# Mutating a nanobody against a clostridial YlxR family protein

The target is a YlxR family protein from Clostridia, or possibly one domain of it: MPRIKKIPKRICVGCKETKNKKEMIRIVRTPDGEVKIDITGKMSGRGAYICRSKECLQTALAGKYLERALQVELPQDLAVDLEKMILGESS

The starting binder is a nanobody of 116 residues: QVQLQESGGGLVQPGGSLRLSCAASGDVSRIKVMGWYRQSPGKQRELVATISNDGGTYHVYSVKGRFTISRENAKNAWYLQMNSLKPEDTGVYYCHAPLSPKEESWGQGTQVTVSS

Co-folded model of the target and the binder:
Amino acid sequence: MPRIKKIPKRICVGCKETKNKKEMIRIVRTPDGEVKIDITGKMSGRGAYICRSKECLQTALAGKYLERALQVELPQDLAVDLEKMILGESS
Amino acid sequence: QVQLQESGGGLVQPGGSLRLSCAASGDVSRIKVMGWYRQSPGKQRELVATISNDGGTYHVYSVKGRFTISRENAKNAWYLQMNSLKPEDTGVYYCHAPLSPKEESWGQGTQVTVSS
Repeated sequence: MPRIKKIPKRICVGCKETKNKKEMIRIVRTPDGEVKIDITGKMSGRGAYICRSKECLQTALAGKYLERALQVELPQDLAVDLEKMILGESS
Repeated sequence: QVQLQESGGGLVQPGGSLRLSCAASGDVSRIKVMGWYRQSPGKQRELVATISNDGGTYHVYSVKGRFTISRENAKNAWYLQMNSLKPEDTGVYYCHAPLSPKEESWGQGTQVTVSS
């Protein structure tokens, strides 16, 4: 068998399923309290993960699951930015 | 299959109100979350509000406090009550149901025009 470095798994806050973290979008609360989309996966802070799907995004928004996971109110633009990423992978 | 049909759009003055309806037919039990989107002239379609089957709701900041998404389970219908309308709310409004990773349903859209 080829030896492949195991990709860490995380729970999607939308669908509550465990998936490879590379398949998801990471949202991070930085040590200084800002909430950002972590494109590189290397930002410091508490992270929450969501599948790259409209269903998971809409479910997480409706249920306040991102706010709960990060223990902070979301910035005004975050939902818009997340949706652009899911819809606009082509730009 | 799931079919969605919007209604309730129209021309309204600033400060006015409209109520959009979305009726679902077909295999409606597959709908776990419903969203209202809008597309303003020259812009991409954007999320406005979403509601899950358990009743949780989300509204984008620009409409929070003015728009209210709701669901009437007995009629397989969803609504967007739009109050205090502004010219920037002008656009085509769509209801949307993501059904699976590869399948989603959109309504045909209903025009909302807010103009003095």

Nothing here is measured in a lab: the structures and the effect of each mutation are computed predictions. Numbering runs sequentially along each chain and follows no antibody scheme.

The nanobody sits against a largely helical surface. Target Q58 is central, forming hydrogen bonds with binder Y37 (framework), T50 (CDR2) and H96 (CDR3), while binder V33 (CDR1) rests against it and target E55. In CDR3, P98 also meets target E55, H96 leans on target K54, and E104 forms a salt bridge with that lysine.

In CDR2, the backbone of T57 hydrogen-bonds to target K64 and the backbone of target A62, and Y58 lies against target L61 and A79. Framework residues Y37 and Y61 reach target E83 and Q76, respectively.

Each step mutates the parent sequence, meaning the best design so far.

## Step 1: S100N

With S100N in place, the binder is predicted to match the parent sequence. In CDR3, S100 has no lasting contact, and asparagine only grazes target E55, apparently too lightly to matter. The parent keeps serine.

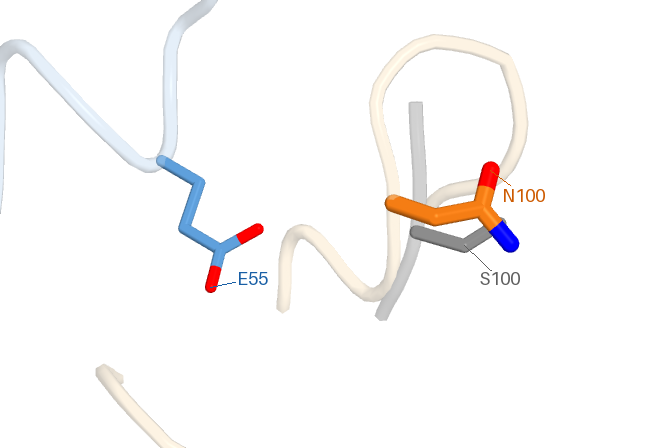
S100N beside target E55, with the old side chain in gray, the new one in orange and the target in blue. Dashes in these pictures mark polar contacts in a single prediction; the text follows the consensus of the predictions, so the two can differ.

## Step 2: V33T and P98L

V33T with P98L yields a binder expected to grip far less firmly than the parent sequence. Both original residues rest on target E55, with V33 also meeting Q58, and the variant cannot be placed reliably. Added polarity at 33 or the loss of proline's rigidity in CDR3 could be responsible. Neither mutation is kept.

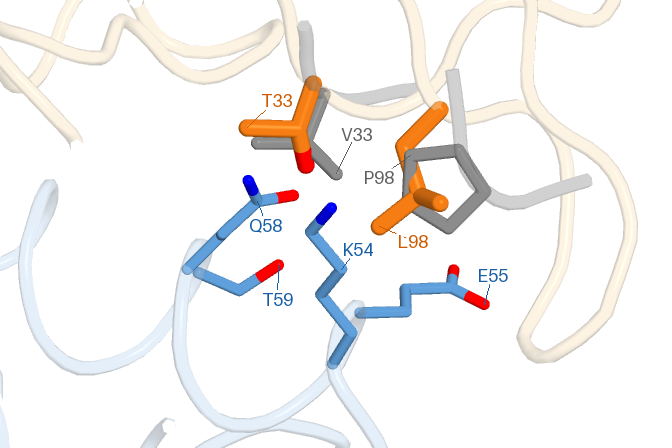
V33T and P98L with target K54, E55, Q58 and T59.

## Step 3: Y58I and H96Y

Versus the parent sequence, Y58I with H96Y is predicted to bind far worse, and both are dropped. One removes the ring lying on target L61 and A79, while the other puts a larger ring beside target K54 and Q58. No trustworthy pose emerges, and their effects cannot be separated.

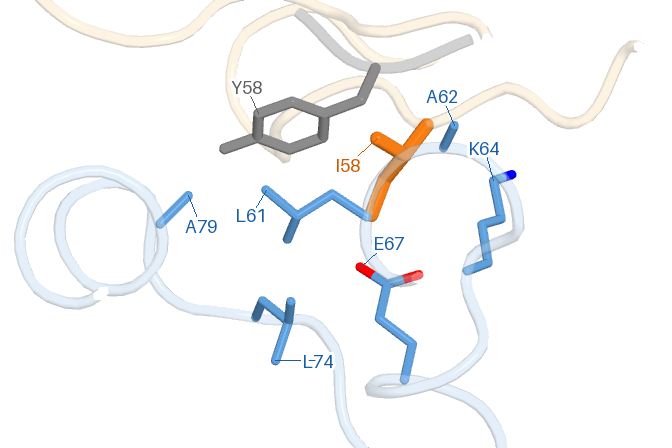
Y58I among target residues including L61, A62, K64 and A79.

## Step 4: Y58L

With Y58L alone, the modelled binder falls far short of the parent sequence, so tyrosine stays. The complex again has no dependable arrangement. Leucine is hydrophobic but branched, which suggests that the patch at target L61 and A79 needs more than a greasy partner.

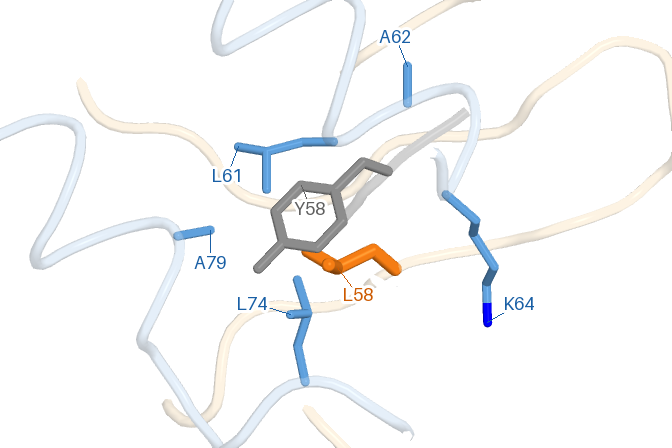
Y58L with target L61, A62, K64, L74 and A79.

## Step 5: V33F and E104A

V33F with E104A gives a much weaker predicted grip than the parent sequence, and the pair is discarded. Phenylalanine may crowd target E55 and Q58, and alanine cannot form the salt bridge to target K54. Without a reliable pose, either explanation remains open.

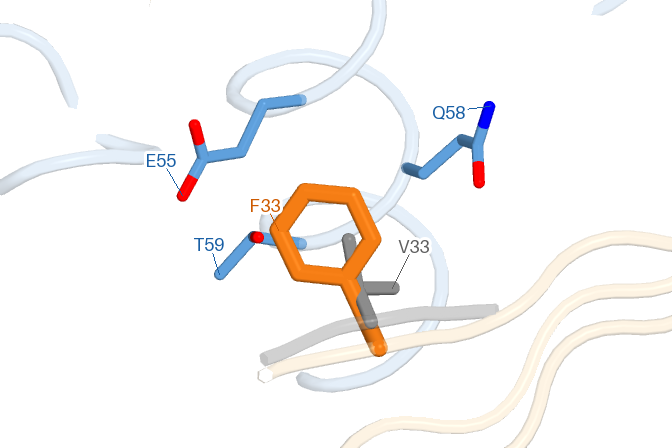
V33F laid onto the earlier design's pose, near target E55, Q58 and T59.

## Step 6: T50V and H96Q

Versus the parent sequence, T50V with H96Q is predicted to bind better. V50 still rests on target Q58 but gives up threonine's hydrogen bond. Q96 keeps a hydrogen bond to Q58 and loses histidine's contact with target K54.

The contacts alone do not explain the gain. A flexible amide at 96 may pair more comfortably with target Q58, but this step isolates neither mutation. Both enter the parent sequence.

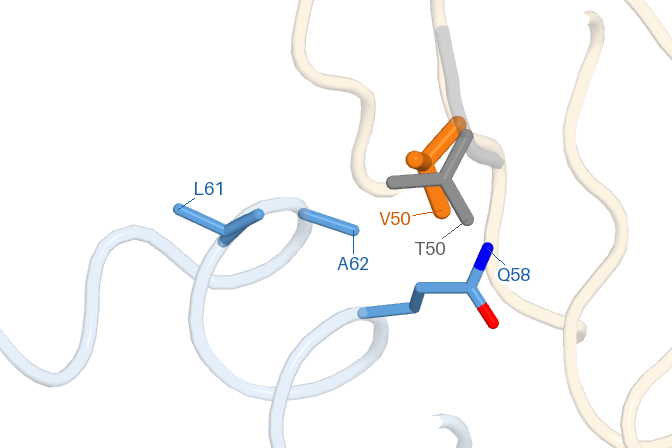
T50V with target Q58, L61 and A62.

## Step 7: G56P and Y58F

With G56P and Y58F in CDR2, the binder is expected to underperform the parent sequence. F58 preserves the contacts with target L61 and A79, and P56 presses on target A62, which glycine only brushes. However, binder T57 loses its backbone hydrogen bonds to target A62 and K64. Proline may reshape the loop, though the missing tyrosine hydroxyl could also matter. The parent is unchanged.

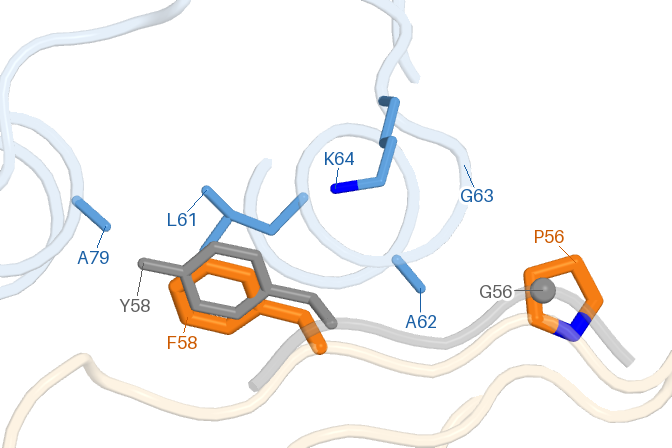
Y58F and G56P with target L61, A62, G63, K64 and A79.

## Step 8: G56L

G56L yields a binder predicted to hold the target less firmly than the parent sequence. Leucine lies against target A62 and G63, yet the same T57 backbone bonds disappear. Glycine can adopt backbone angles that other residues disfavor, and it probably lets this loop approach the target closely enough to bond. G56 stays.

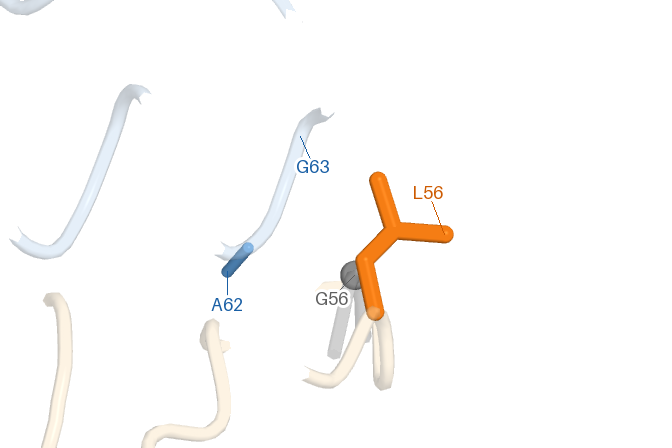
G56L beside target A62 and G63.

## Step 9: T57H

Versus the parent sequence, T57H is computed to bind about equally well. Histidine makes the same backbone bonds to target A62 and K64 as threonine. Because this position works through its main chain, the side chain seems to matter little. The parent retains T57.

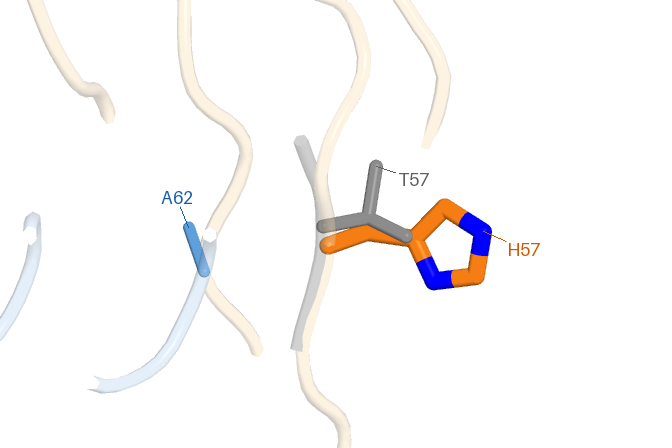
T57H beside target A62.

## Step 10: Y58T

With Y58T in place, the binder is predicted to trail the parent sequence. Threonine trades the ring's packing on target L61 and A79 for hydrogen bonds to target K64 and the L61 backbone, while binder V50 gains contact with target L61 and A62. These additions may explain why the loss is smaller than with leucine, but they apparently cannot replace tyrosine, which stays.

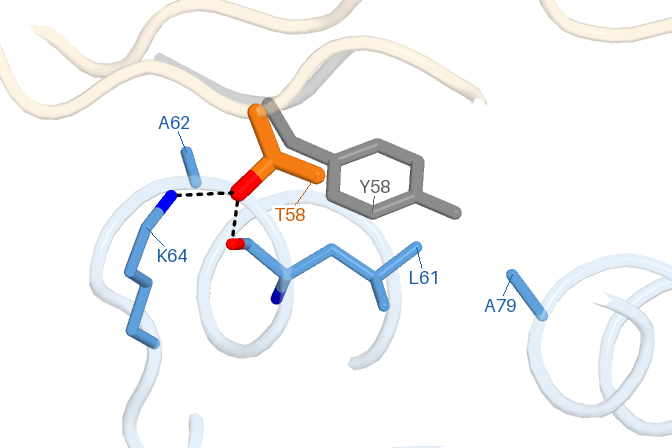
Y58T with target L61, A62, K64 and A79.

## Step 11: S52G and E104Y

S52G with E104Y yields a looser modelled grip than the parent sequence. Position 52 in CDR2 only skims target A62, as either serine or glycine. Y104 lies against target K54 and L87 but lacks glutamate's salt bridge to K54. The lost charge is a plausible cause, although glycine could also loosen CDR2. Both mutations are dropped.

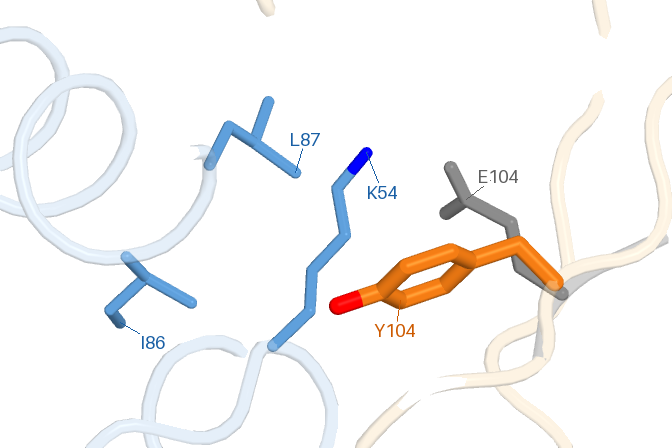
E104Y with target K54, I86 and L87.

## Step 12: G56V and Y58M

Versus the parent sequence, G56V with Y58M is predicted to bind far worse, and neither is kept. There is no credible pose to inspect. The pair removes both the glycine beside target A62 and the ring on target L61 and A79, so the result agrees with the earlier single mutations at these positions.

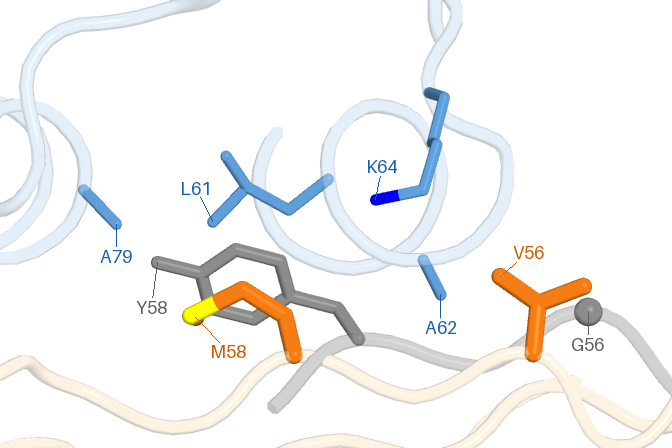
Y58M and G56V with target L61, A62, K64 and A79.

## Step 13: S100N and P101H

With S100N and P101H in CDR3, the binder is predicted to outbind the parent sequence. P101 only brushes target S53, whereas H101 settles against target C51, S53 and C56 and hydrogen-bonds to target K19. Histidine offers a flat face for packing and ring nitrogens for hydrogen bonding, which seems to suit this mixed surface.

N100 again just grazes target E55. Since S100N alone makes little difference in step 1, H101 probably supplies the gain. Both are carried forward.

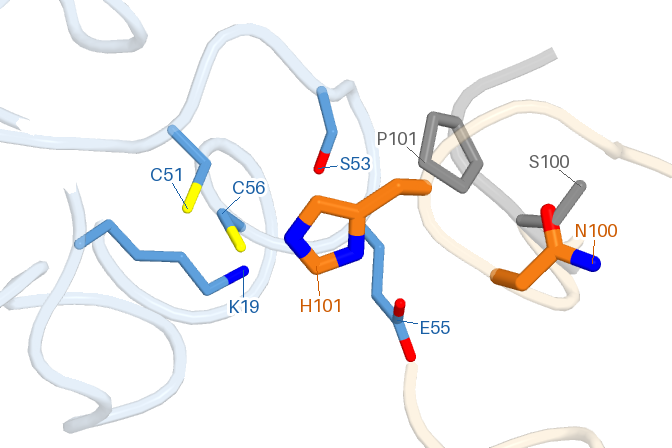
P101H and S100N with target K19, C51, S53, E55 and C56.

## Step 14: V50T

The reversion V50T yields a binder expected to grip about as firmly as the parent sequence. Threonine recovers its hydrogen bond to target Q58, and binder V33 regains contact with target E55, with no clear benefit. If these similarly shaped residues are interchangeable at 50, H96Q is the likelier source of the gain in step 6. The parent keeps V50.

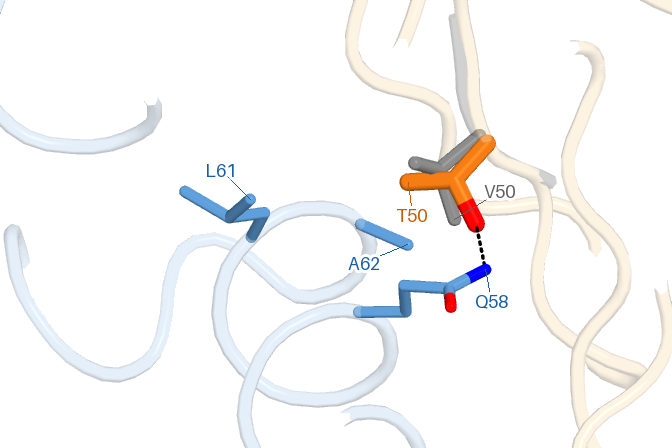
V50T with target Q58, L61 and A62.

## Step 15: I51P and D54E

Versus the parent sequence, I51P with D54E in CDR2 is computed to bind worse. I51 has no steady contact, and P51 scarcely reaches target A62. D54 only brushes target Y65, while the longer E54 forms a salt bridge with target R68.

The nanobody shifts, bringing its M34 backbone into a hydrogen bond with target Q58 and its V50 against target L61 and A62. The T57 backbone bonds are lost, however, which may outweigh these additions. Proline could be distorting the start of CDR2, but neither mutation is tested alone. Both are discarded.

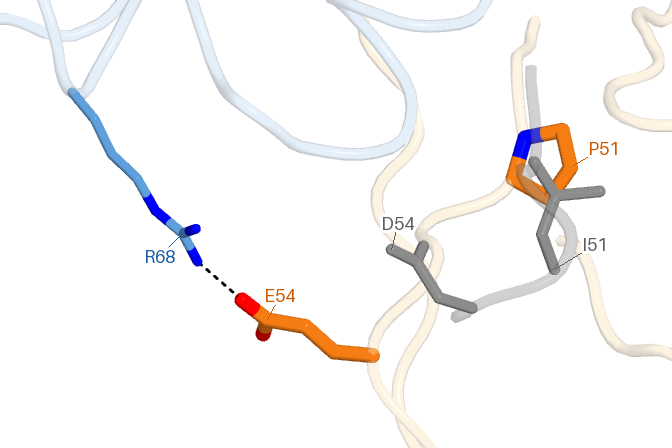
D54E and I51P with target R68, the old binder laid onto the new pose.

## Step 16: M34Y

With M34Y in CDR1, the binder is predicted to bind more tightly than the parent sequence. Neither methionine nor tyrosine holds a contact with the target, so the effect looks indirect. Binder Y37 regains its starting hydrogen bond to target Q58, and binder H101 adds contact with target C15 and a backbone hydrogen bond to target S53. Meanwhile, binder P98 loses a contact with Q58.

The larger ring may adjust the nanobody's own packing and so reposition its loops. Y34 joins the parent sequence.

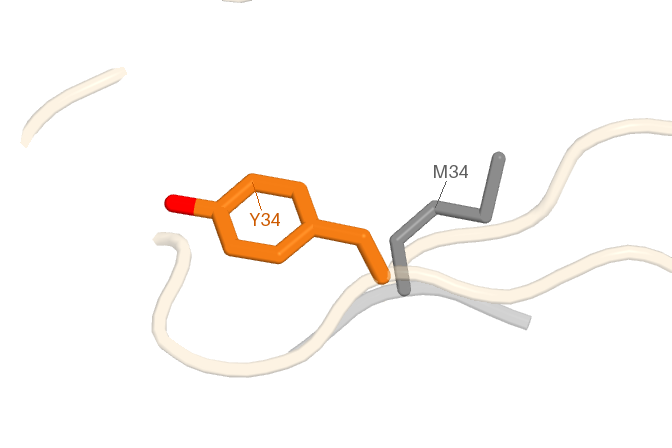
M34Y, with no target residue close enough to be drawn.

## Step 17: V33H

V33H yields a far weaker predicted grip than the parent sequence. Histidine keeps valine's contact with target Q58 and adds packing and a hydrogen bond with target T59. Binder P98 returns to Q58, and binder H101 gains a hydrogen bond to target E55 while losing its backbone bond to target S53.

These contacts do not account for so large a drop. Together with the paired mutations to threonine and phenylalanine, the result suggests a preference for a small nonpolar side chain. V33 stays.

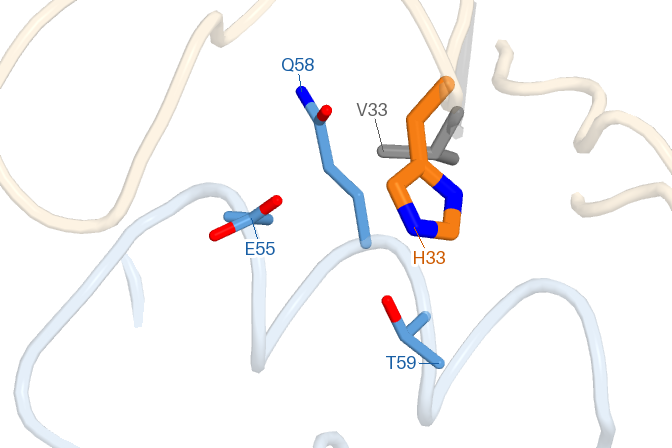
V33H with target E55, Q58 and T59.

## Step 18: V50T

Versus the parent sequence, which now carries Y34, V50T is again predicted to bind about equally well. Threonine keeps valine's packing on target Q58 and adds a hydrogen bond, but binder Y37 loses its own bond to Q58, so the changes may cancel. V50 is retained.

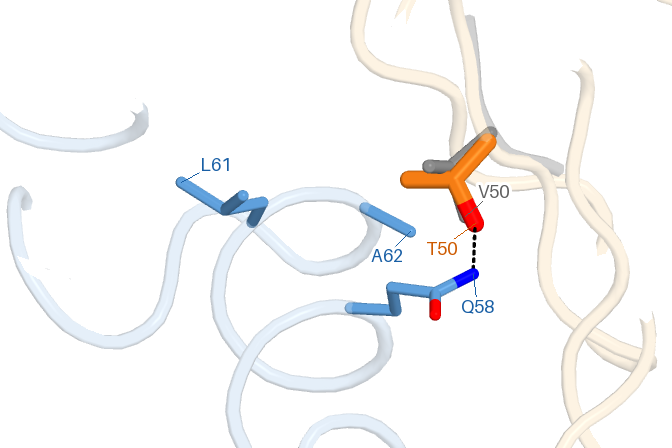
V50T beside target Q58, L61 and A62.

## The final design

The best design comes from step 16 and carries M34Y, T50V, H96Q, S100N and P101H. It is predicted to bind far better than the starting nanobody, with a confidently modelled interface.

Its sequence is: QVQLQESGGGLVQPGGSLRLSCAASGDVSRIKVYGWYRQSPGKQRELVAVISNDGGTYHVYSVKGRFTISRENAKNAWYLQMNSLKPEDTGVYYCQAPLNHKEESWGQGTQVTVSS

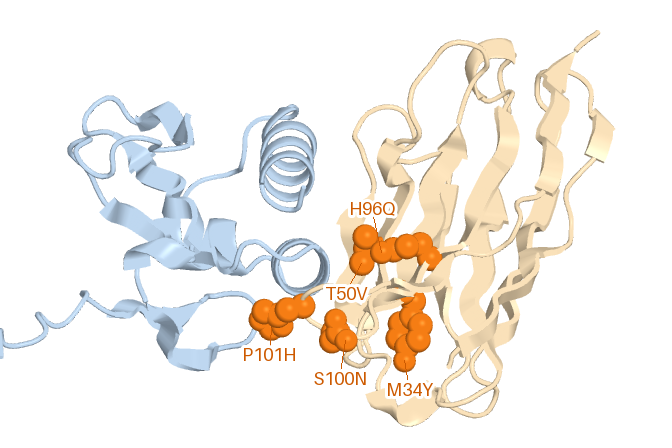
The whole final complex, with the target in pale blue, the binder in pale orange and the side chains that differ from the start as orange spheres.

## What this target wants from a binder

Around target Q58, the predictions favor a small nonpolar valine at binder position 33, valine or threonine at 50, and hydrogen-bonding glutamine at 96. Binder Y37 also bonds to target Q58 and E83, though no substitution tests it.

In CDR2, they favor tyrosine at 58 against target L61 and A79, glycine at 56, and a backbone at 57 that can bond to target A62 and K64, with either threonine or histidine as its side chain.

In CDR3, they favor histidine at 101 against target C15, K19, C51, S53 and C56, and probably an acidic residue at 104 facing target K54. Position 100 accepts serine or asparagine. In CDR1, tyrosine at 34 appears to help indirectly.

The predictions argue against bulky or polar residues at 33, nonaromatic replacements at 58, and CDR2 mutations that break the backbone bonds at 57, even when they add contacts elsewhere.